The starting design is a helical minibinder of 66 residues that rests its second and third helices against thiamine monophosphate synthase from Nitratifractor.

Target sequence: MILYAITDPSILSFETLSSDLHRIKARGASMILYRDKKTAEYEKRAERFVEAAKEAGFGKIILHNTPQLALRLGAWGVHCSSDAYGLISEGKRLGLKTVASTHSLEEIKKAEEAGADMVTLSPLFVSPGKGKPLGEKGFTRIVQEAKVPMIALGGITDKEKIRRAMSCGASGIASIRYFA

Starting binder sequence: SEIERRLREALEKILGNPGLSPAEKDNAMTETYAEVYRQIPPDDDEAKAKARKVVLEFFKELKAAQ

Predicted starting complex, target first:
């Protein structure tokens, strides 16, 4: 089962970077993403993030939408947003593992065609500001059509929701708040 | 291996080229690695791991020289 920590400023601070990463690791995260859509200093912070995450014992460290930076910093992979699937093929060309954000079967098929190694599918559960959730029935139907591992995302805040996501056929879960 | 040796030779020429800026060296090393990686059989995980280890060594050397 994949346990994928998605970090952002709500659960990770560069003033407490090492302790935040150790906490996230202790919560059972096996994969970790540095994501910060608002920073003007992503590259400098990504360098610090990758170094600190390796020190905390993470092997599967992922950067957001930056395949060349991910290669240069020795990250394990790149996570490509749904409006940037061209970066999937670039990540593959550079020998990186590729995760694609998806919200529908149509996006999953596009991500698979581009060569994504796995996808996140969101939102499974209610997530404020994220629109209508897929729900367990909708998620289960989509999982049956996918050819790559599917990571459930959206509203997964406790072990009960992890169990429900896995019952839908997910290969793992991704969360921000579960790893807080 | 022959792939590892080829990659090292190419990256050494890039790193040692005084006509290239650090950014130009970074880009040239990335493209050289990508070309070599494309030639590795998809199921040869050992060769992939070796090629990646080599290019990361050179990125570290490039950073240290700055």
């Amino acid at each position: 089962m994949i346990l994928y920590a998605i970090t952002d400023p709500s659960i990770l601070s560069f003033e407490t970077l090492s302790s935040d990463l150790h906490r996230i690791k202790a919560r059972g995260a096996s994969m970790i993403l540095y994501r910060d859509k608002k920073t003007a200093e992503y590259e400098k912070r990504a360098e610090r993030f990758v170094e600190a995450a390796k020190e905390a014992g993470f092997g599967k460290i992922i950067l957001h939408n930056t395949p060349q930076l991910a290669l240069r910093l020795g990250a394990w992979g790149v996570h490509c947003s749904s409006d940037a699937y061209g970066l999937i093929s670039e990540g593959k060309r550079l020998g990186l593992k590729t995760v694609a954000s998806t919200h529908s079967l149509e996006e999953i098929k596009k991500a698979e065609e581009a060569g994504a190694d796995m996808v996140t599918l969101s939102p499974l559960f209610v997530s404020p500001g994220k629109g209508k959730p897929l729900g367990e029935k909708g998620f289960t139907r989509i999982v049956q059509e996918a050819k790559v591992p599917m990571i459930a995302l959206g509203g997964i805040t406790d072990k009960e929701k992890i169990r429900r996501a896995m019952s839908c056929g997910a290969s793992g879960i991704a969360s921000i708040r579960y790893f807080a | 291996s022959e792939i590892e040796r080829r990659l090292r030779e190419a990256l050494e020429k890039i790193l040692g080229n005084p006509g290239l800026s650090p950014a130009e060296k970074d880009n040239a090393m990335t493209e050289t690695y990508a070309e070599v990686y494309r030639q590795i059989p998809p199921d040869d995980d050992e060769a992939k791991a070796k090629a990646r280890k080599v290019v990361l060594e050179f990125f570290k050397e490039l950073k240290a020289a700055q």

On the binder's helix 2, Tyr33 lies against the target's Leu71 and Leu94 and hydrogen-bonds to the Leu94 backbone, while Ala34 and Tyr37 meet the target's Arg93 and Gly95, respectively. On helix 3, Phe59 covers the target's Leu71 and Arg72, Leu56 sits over its Gly74, and Arg52 hydrogen-bonds to the backbone of its Ala75. Salt bridges join the binder's Asp26, Glu31 and Lys63 to the target's Arg72, Arg93 and Glu47, in that order. All structures and outcomes described here are computed predictions, plausible but untested by experiment. Each mutant is built from, and compared with, the best design so far, called the reference.

The substitution Y33L sharply lowers predicted affinity. In the reference, the tyrosine both covers the target's Leu71 and Leu94 and bonds to the Leu94 backbone; with leucine there, the binder cannot be placed reliably. Leucine is hydrophobic but shorter and has no hydroxyl, which suggests that nonpolar character alone is insufficient. Tyr33 stays.

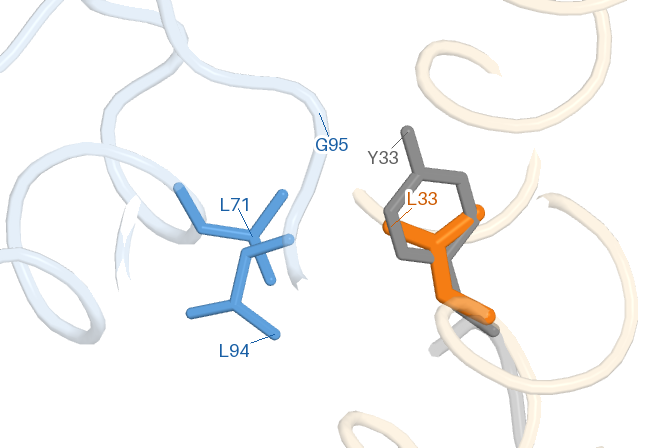
Y33L beside the target's Leu71, Leu94 and Gly95, with the old side chain in gray, the new one in orange and target residues in blue. Each close-up shows one of several predicted models, with close polar atoms joined by dashes; a bond that most other predictions lack is treated as absent in the text.

Set against the reference, the Y33K mutant shows far inferior predicted binding. Again no dependable binding mode emerges. Lysine is long and can donate hydrogen bonds, but it probably cannot replace a broad ring against the target's leucines, where its charge would be costly to bury. The starting design remains the reference.

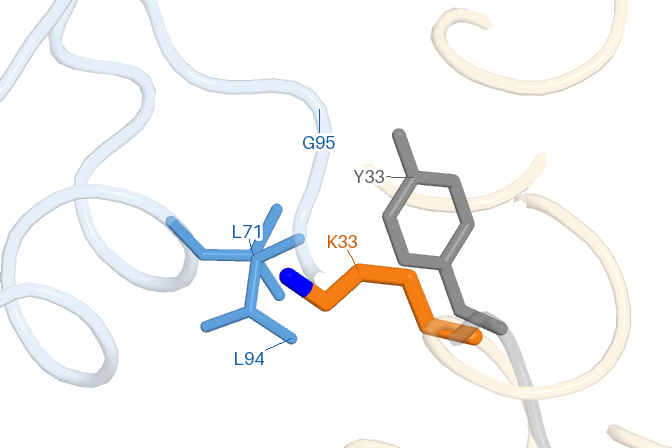
Y33K, superimposed on the reference pose, with the target's Leu71, Leu94 and Gly95.

Once D26I is in the sequence, affinity is expected to be much higher. This helix 2 position gives up its salt bridge to the target's Arg72 and instead nestles against the same residue. Arginine offers a hydrocarbon stem as well as a charged tip, and covering that surface may be worth more than an ion pair that must compete with water. D26I is carried forward.

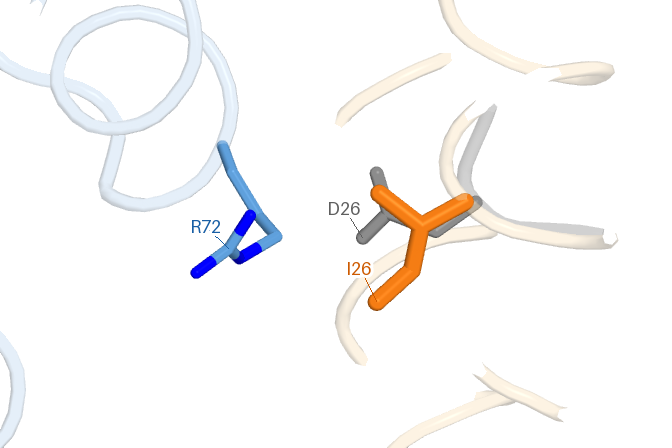
D26I next to the target's Arg72.

With M29F, V55I, E61A and A65R, the binder is predicted to grip the target far worse. On helix 3, Ile55 makes fuller contact with the target's Leu71 than valine did, while the other substituted positions have no lasting contact before or after. Elsewhere, however, the binder's Ile26 leaves the target's Arg72, and Tyr33 loses its hydrogen bond to the target's Leu94. Added bulk may shift the helices, though no single substitution can be blamed. None is kept.

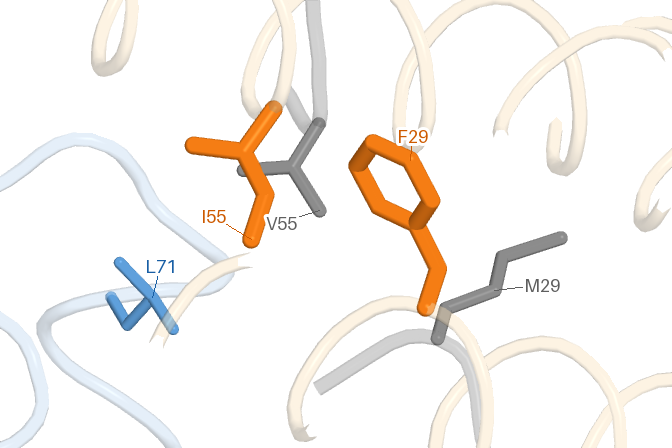
V55I and M29F with the target's Leu71.

Put simply, A47L leaves the modelled binder sticking about as tightly as before. Neither alanine nor leucine at this helix 3 position engages the target, so the larger side chain presumably has nothing to add. The reference is unchanged.

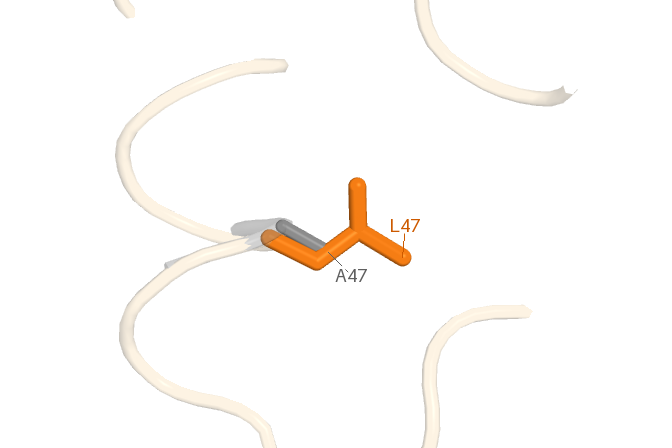
A47L, with no target residue near enough to be drawn.

With V36A, the computed complex seems about as tightly bound as the reference. Although position 36 lies on helix 2 beside the binder's Tyr37, it makes no persistent contact as either residue, and shortening it appears to be tolerated. Valine is retained.

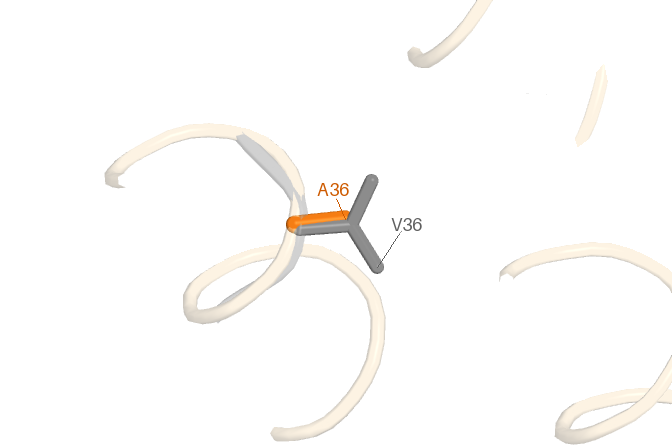
V36A, with no target residue within drawing range.

Together, E31D, Y33F, R52F and K63R greatly lower predicted affinity. The mutant has no trustworthy pose, so its contacts cannot be read. E31D and K63R preserve the charges that paired with the target's Arg93 and Glu47, but alter their reach or shape. The phenylalanines lack the groups that bonded to the target's backbone, Tyr33 at Leu94 and Arg52 at both Gly74 and Ala75 in this reference. That loss is a plausible cause, though not an isolated one, and the set is dropped.

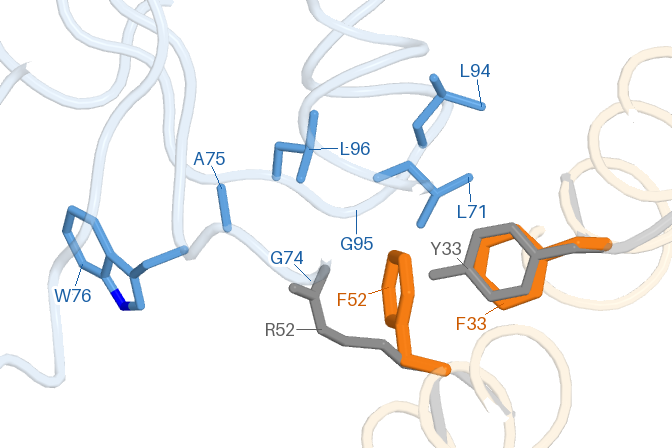
R52F and Y33F, overlaid on the reference pose, near the target's Leu71, Gly74, Ala75 and Leu94.

The mutant combining G16N, N17D, M29L and A65R is computed to bind better than the reference. These positions lie in helix 1, the following loop, helix 2 and helix 3, respectively, and none holds a contact with the target before or after. The only new feature is that the binder's Glu31 comes near the target's Glu90, a like charge, so the contacts do not explain the gain. All four substitutions join D26I in the new reference.

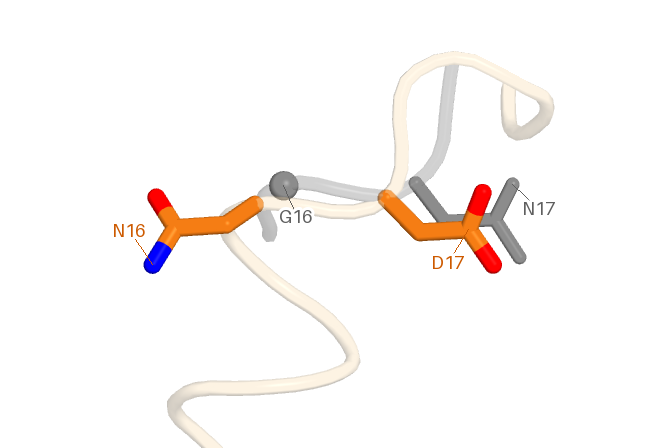
G16N and N17D, with no target residue close enough to show.

Once A34F, R52E, F59I and K63R are introduced, predicted affinity is far lower. The binder's placement becomes uncertain. Phenylalanine adds bulk where Ala34 only grazed the target's Arg93 and Leu94, and isoleucine removes the ring that covered its Leu71 and Arg72. A glutamate side chain also cannot donate the hydrogen bonds that the binder's Arg52 made, whereas K63R at least conserves charge. Any of these changes could contribute, and none is adopted.

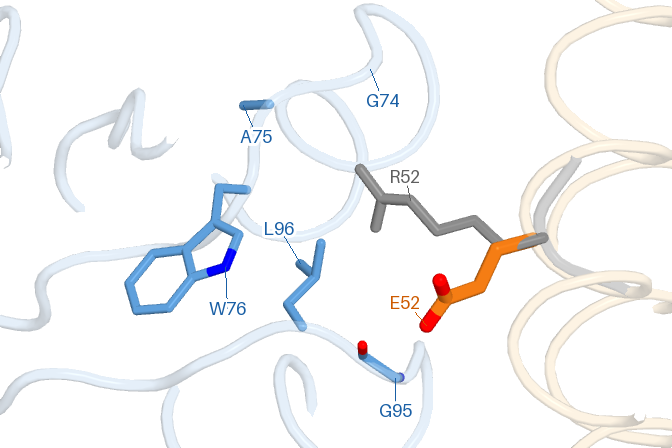
R52E, placed on the reference pose, with the target's Gly74, Ala75, Trp76, Gly95 and Leu96.

With A10G, the binder is expected to hold the target about as well as before. This helix 1 position stays out of the interface as either residue. The binder's Arg52 does lose its hydrogen bond to the target's Gly74, which suggests that this particular bond is dispensable while the one to Ala75 remains. The reference keeps alanine.

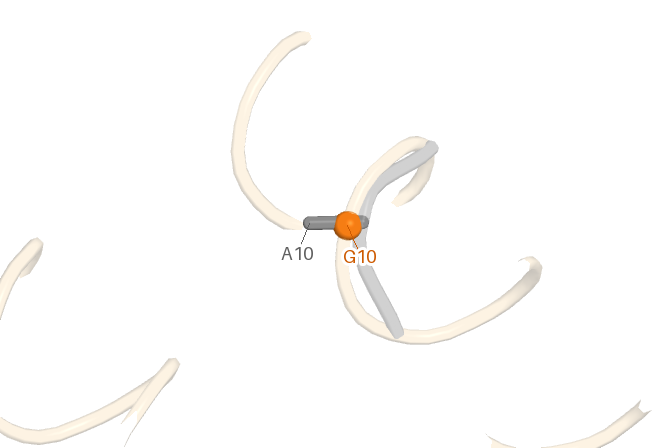
A10G, with no target residue near enough to appear.

A47L, now made in the updated reference, leaves predicted binding essentially where it was. Position 47 again forms no stable contact with either side chain, so its indifference holds in both backgrounds. The substitution is not retained.

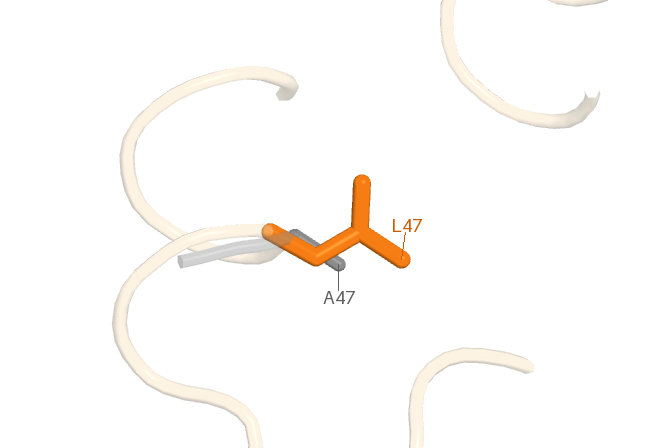
A47L, with the target too distant to be drawn.

With E31D, Y37W, L56Y and F59R, the modelled complex seems much more loosely bound. No reliable arrangement of the partners is found. The binder's Tyr37 and Leu56 rested on the target's Gly95 and Gly74, where the lack of side chains allows a close approach that larger rings might disturb. F59R would put a positive charge by the target's Arg72, and E31D shortens the partner of its Arg93. These possibilities cannot be separated, and the reference stands.

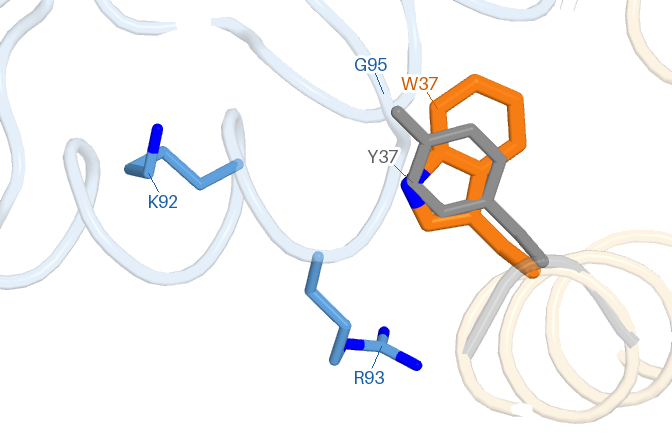
Y37W, superimposed on the reference pose, beside the target's Lys92, Arg93 and Gly95.

The combination of I26E, N27D, A34Q and L56F cuts predicted affinity steeply. Yet contacts are gained: the binder's Glu26 lies against the target's Arg72 and adds a salt bridge, Gln34 settles on the target's Leu94, and Phe56 spreads from the target's Gly74 onto Arg72 and Leu73. Position 27 remains out of contact. The binder's Tyr37 also reaches the target's Arg93, and Arg52 trades the target's Gly74 backbone for that of Gly95. Meanwhile, the binder's Glu31 leaves the target's Glu90 but loses its bridge to Arg93. That loss, or the cost of desolvating new polar groups, may outweigh the gains. The mutant is set aside.

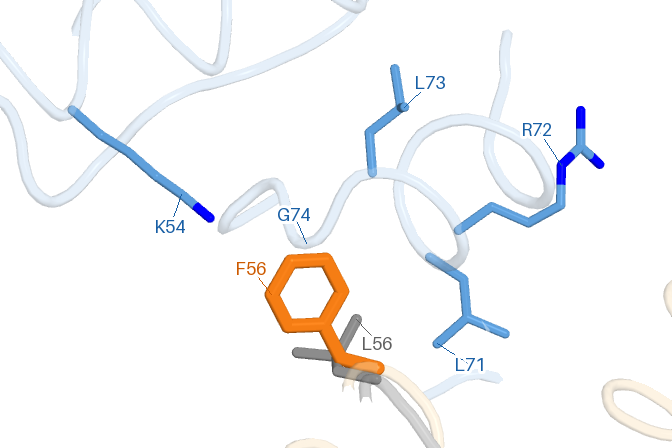
L56F with the target's Lys54, Leu71, Arg72, Leu73 and Gly74.

Compared with the reference, the mutant carrying D17N, I26D, L29M and K50R has far inferior computed binding. The first three substitutions restore starting residues. Only position 26 changes its contacts, exchanging nonpolar contact with the target's Arg72 for the original salt bridge; the others remain clear of the target. This agrees with the earlier effect of D26I alone, although the accompanying substitutions may share responsibility. The reference is kept.

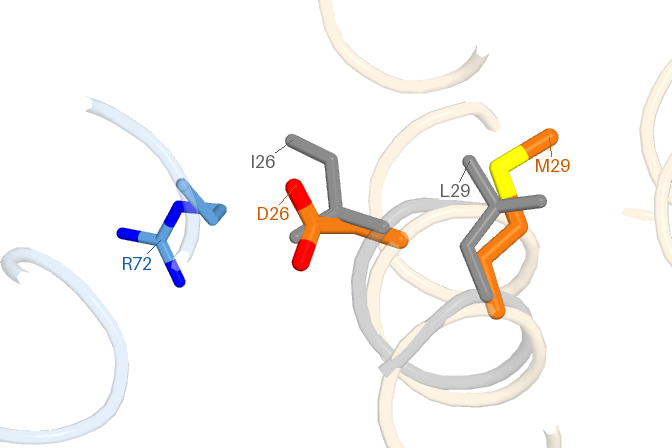
I26D and L29M with the target's Arg72.

Once T30V, Y33F, F59Y and K63E are in place, affinity is expected to be much lower. On helix 2, Val30 lies against the target's Gln68 and Leu94, where threonine only brushed Leu71 and Leu94. Phe33 still covers the target's leucines but cannot make the backbone hydrogen bond, and Tyr59 keeps the target's Arg72 while losing its Leu71. The binder's Glu63 faces the target's Glu47 with a like charge in place of a salt bridge, and Arg52 releases the target's Gly74. These losses probably exceed what valine adds, and nothing is carried forward.

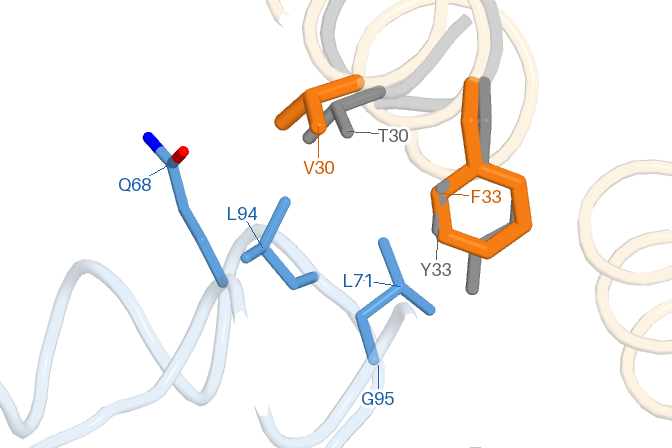
Y33F and T30V beside the target's Gln68, Leu71, Leu94 and Gly95.

With I26R, R52W, F59W and K63N, the binder's predicted grip is far weaker. Its pose is too uncertain to interpret, so only chemistry offers a guide. Arg26 would confront the target's Arg72 with another positive charge, and Asn63 cannot form an ion pair with its Glu47. The bulky tryptophans may fit poorly where Arg52 reached the target's loop and Phe59 covered its Leu71 and Arg72. The reference does not change.

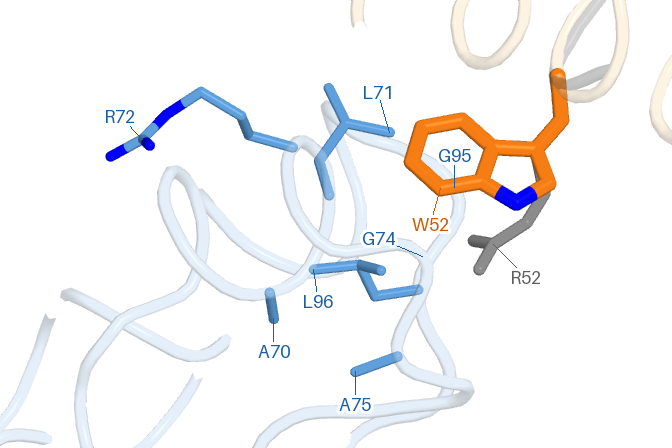
R52W, overlaid on the reference pose, near the target's Leu71, Arg72, Gly74, Ala75 and Gly95.

In short, T30E, A34L, L56I and F59L are predicted to make the binder stick much less tightly. No convincing docked structure results. Glu30 would bring charge near the target's Leu71 and Leu94, and Leu34 adds bulk by its Arg93 and Leu94. Ile56 and Leu59 stay hydrophobic but reshape the surface that met the target's Gly74, Leu71 and Arg72. Shape may therefore matter as well as polarity, though the effects are confounded. All four are discarded.

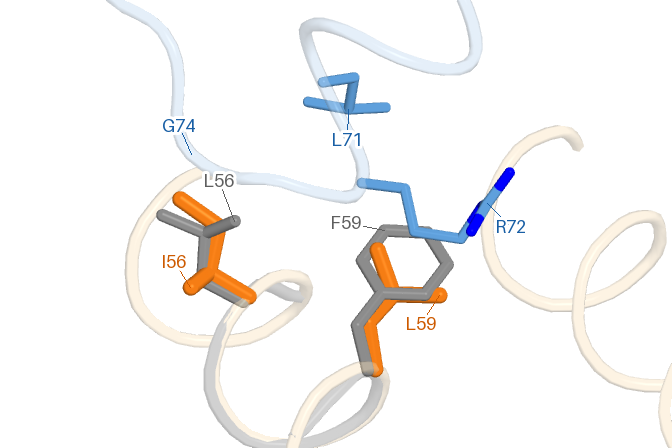
L56I and F59L, placed on the reference pose, with the target's Leu71, Arg72 and Gly74.

With Y33F, A34E, Y37F and K63D, the computed complex seems far more loosely bound. The phenylalanines preserve the ring contacts with the target's Leu71, Leu94 and Gly95, but the hydrogen bond to Leu94 disappears. The binder's Glu34 presses on the target's Arg93 and Leu94 and forms a salt bridge to Arg93, while Glu31 loses both its own bridge and its proximity to the target's Glu90. Asp63 turns attraction to the target's Glu47 into likely repulsion. This charge reversal and the missing hydroxyl at position 33 are reasonable suspects, although neither is tested alone. The reference is retained.

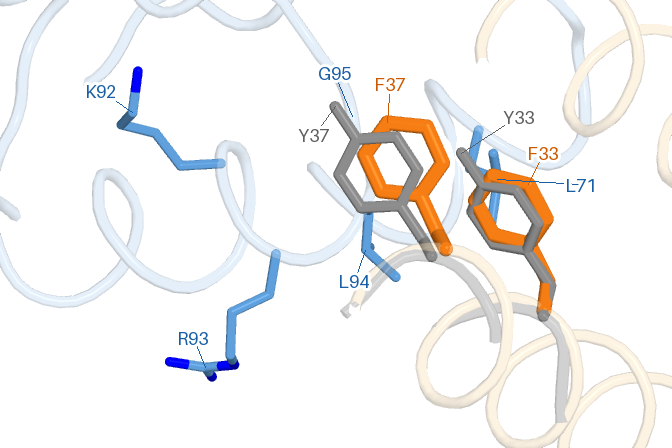
Y33F and Y37F with the target's Leu71, Lys92, Arg93, Leu94 and Gly95.

The best design overall carries G16N, N17D, D26I, M29L and A65R. It is predicted to bind far better than the starting design, and its interface is modelled with confidence.

Final binder sequence: SEIERRLREALEKILNDPGLSPAEKINALTETYAEVYRQIPPDDDEAKAKARKVVLEFFKELKARQ

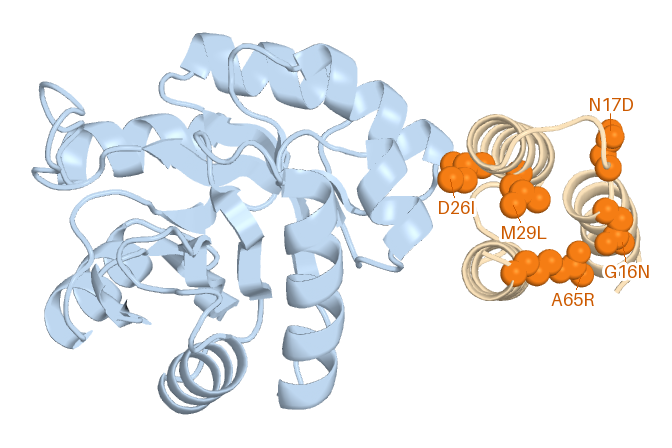
The whole final complex, with the target in pale blue, the binder in pale orange and side chains that differ from the start as orange spheres.

For this target, the predictions favor a binder that covers the nonpolar surface of Leu71, Leu94 and the Arg72 stem while hydrogen-bonding to nearby backbone. The clearest preferences, supported by single substitutions, are for tyrosine at binder position 33, which supplies both a ring and a hydroxyl, and for hydrophobic isoleucine over aspartate at position 26. Evidence from combined substitutions is less direct, but favors keeping Phe59 over the target's Leu71 and Arg72, Leu56 and Tyr37 against its loop glycines, and Arg52 as a donor to its backbone. It likewise favors acidic Glu31 opposite the target's Arg93 and basic Lys63 opposite its Glu47.

The predictions argue against charge at binder position 26, an acid at 63, loss of the tyrosine at 33, and reshaping several interface side chains at once, even when doing so adds contacts. Away from the interface, positions 10, 36 and 47 tolerate the substitutions tried, while Asn16, Asp17, Leu29 and Arg65 are favored as a group for reasons the contacts do not reveal.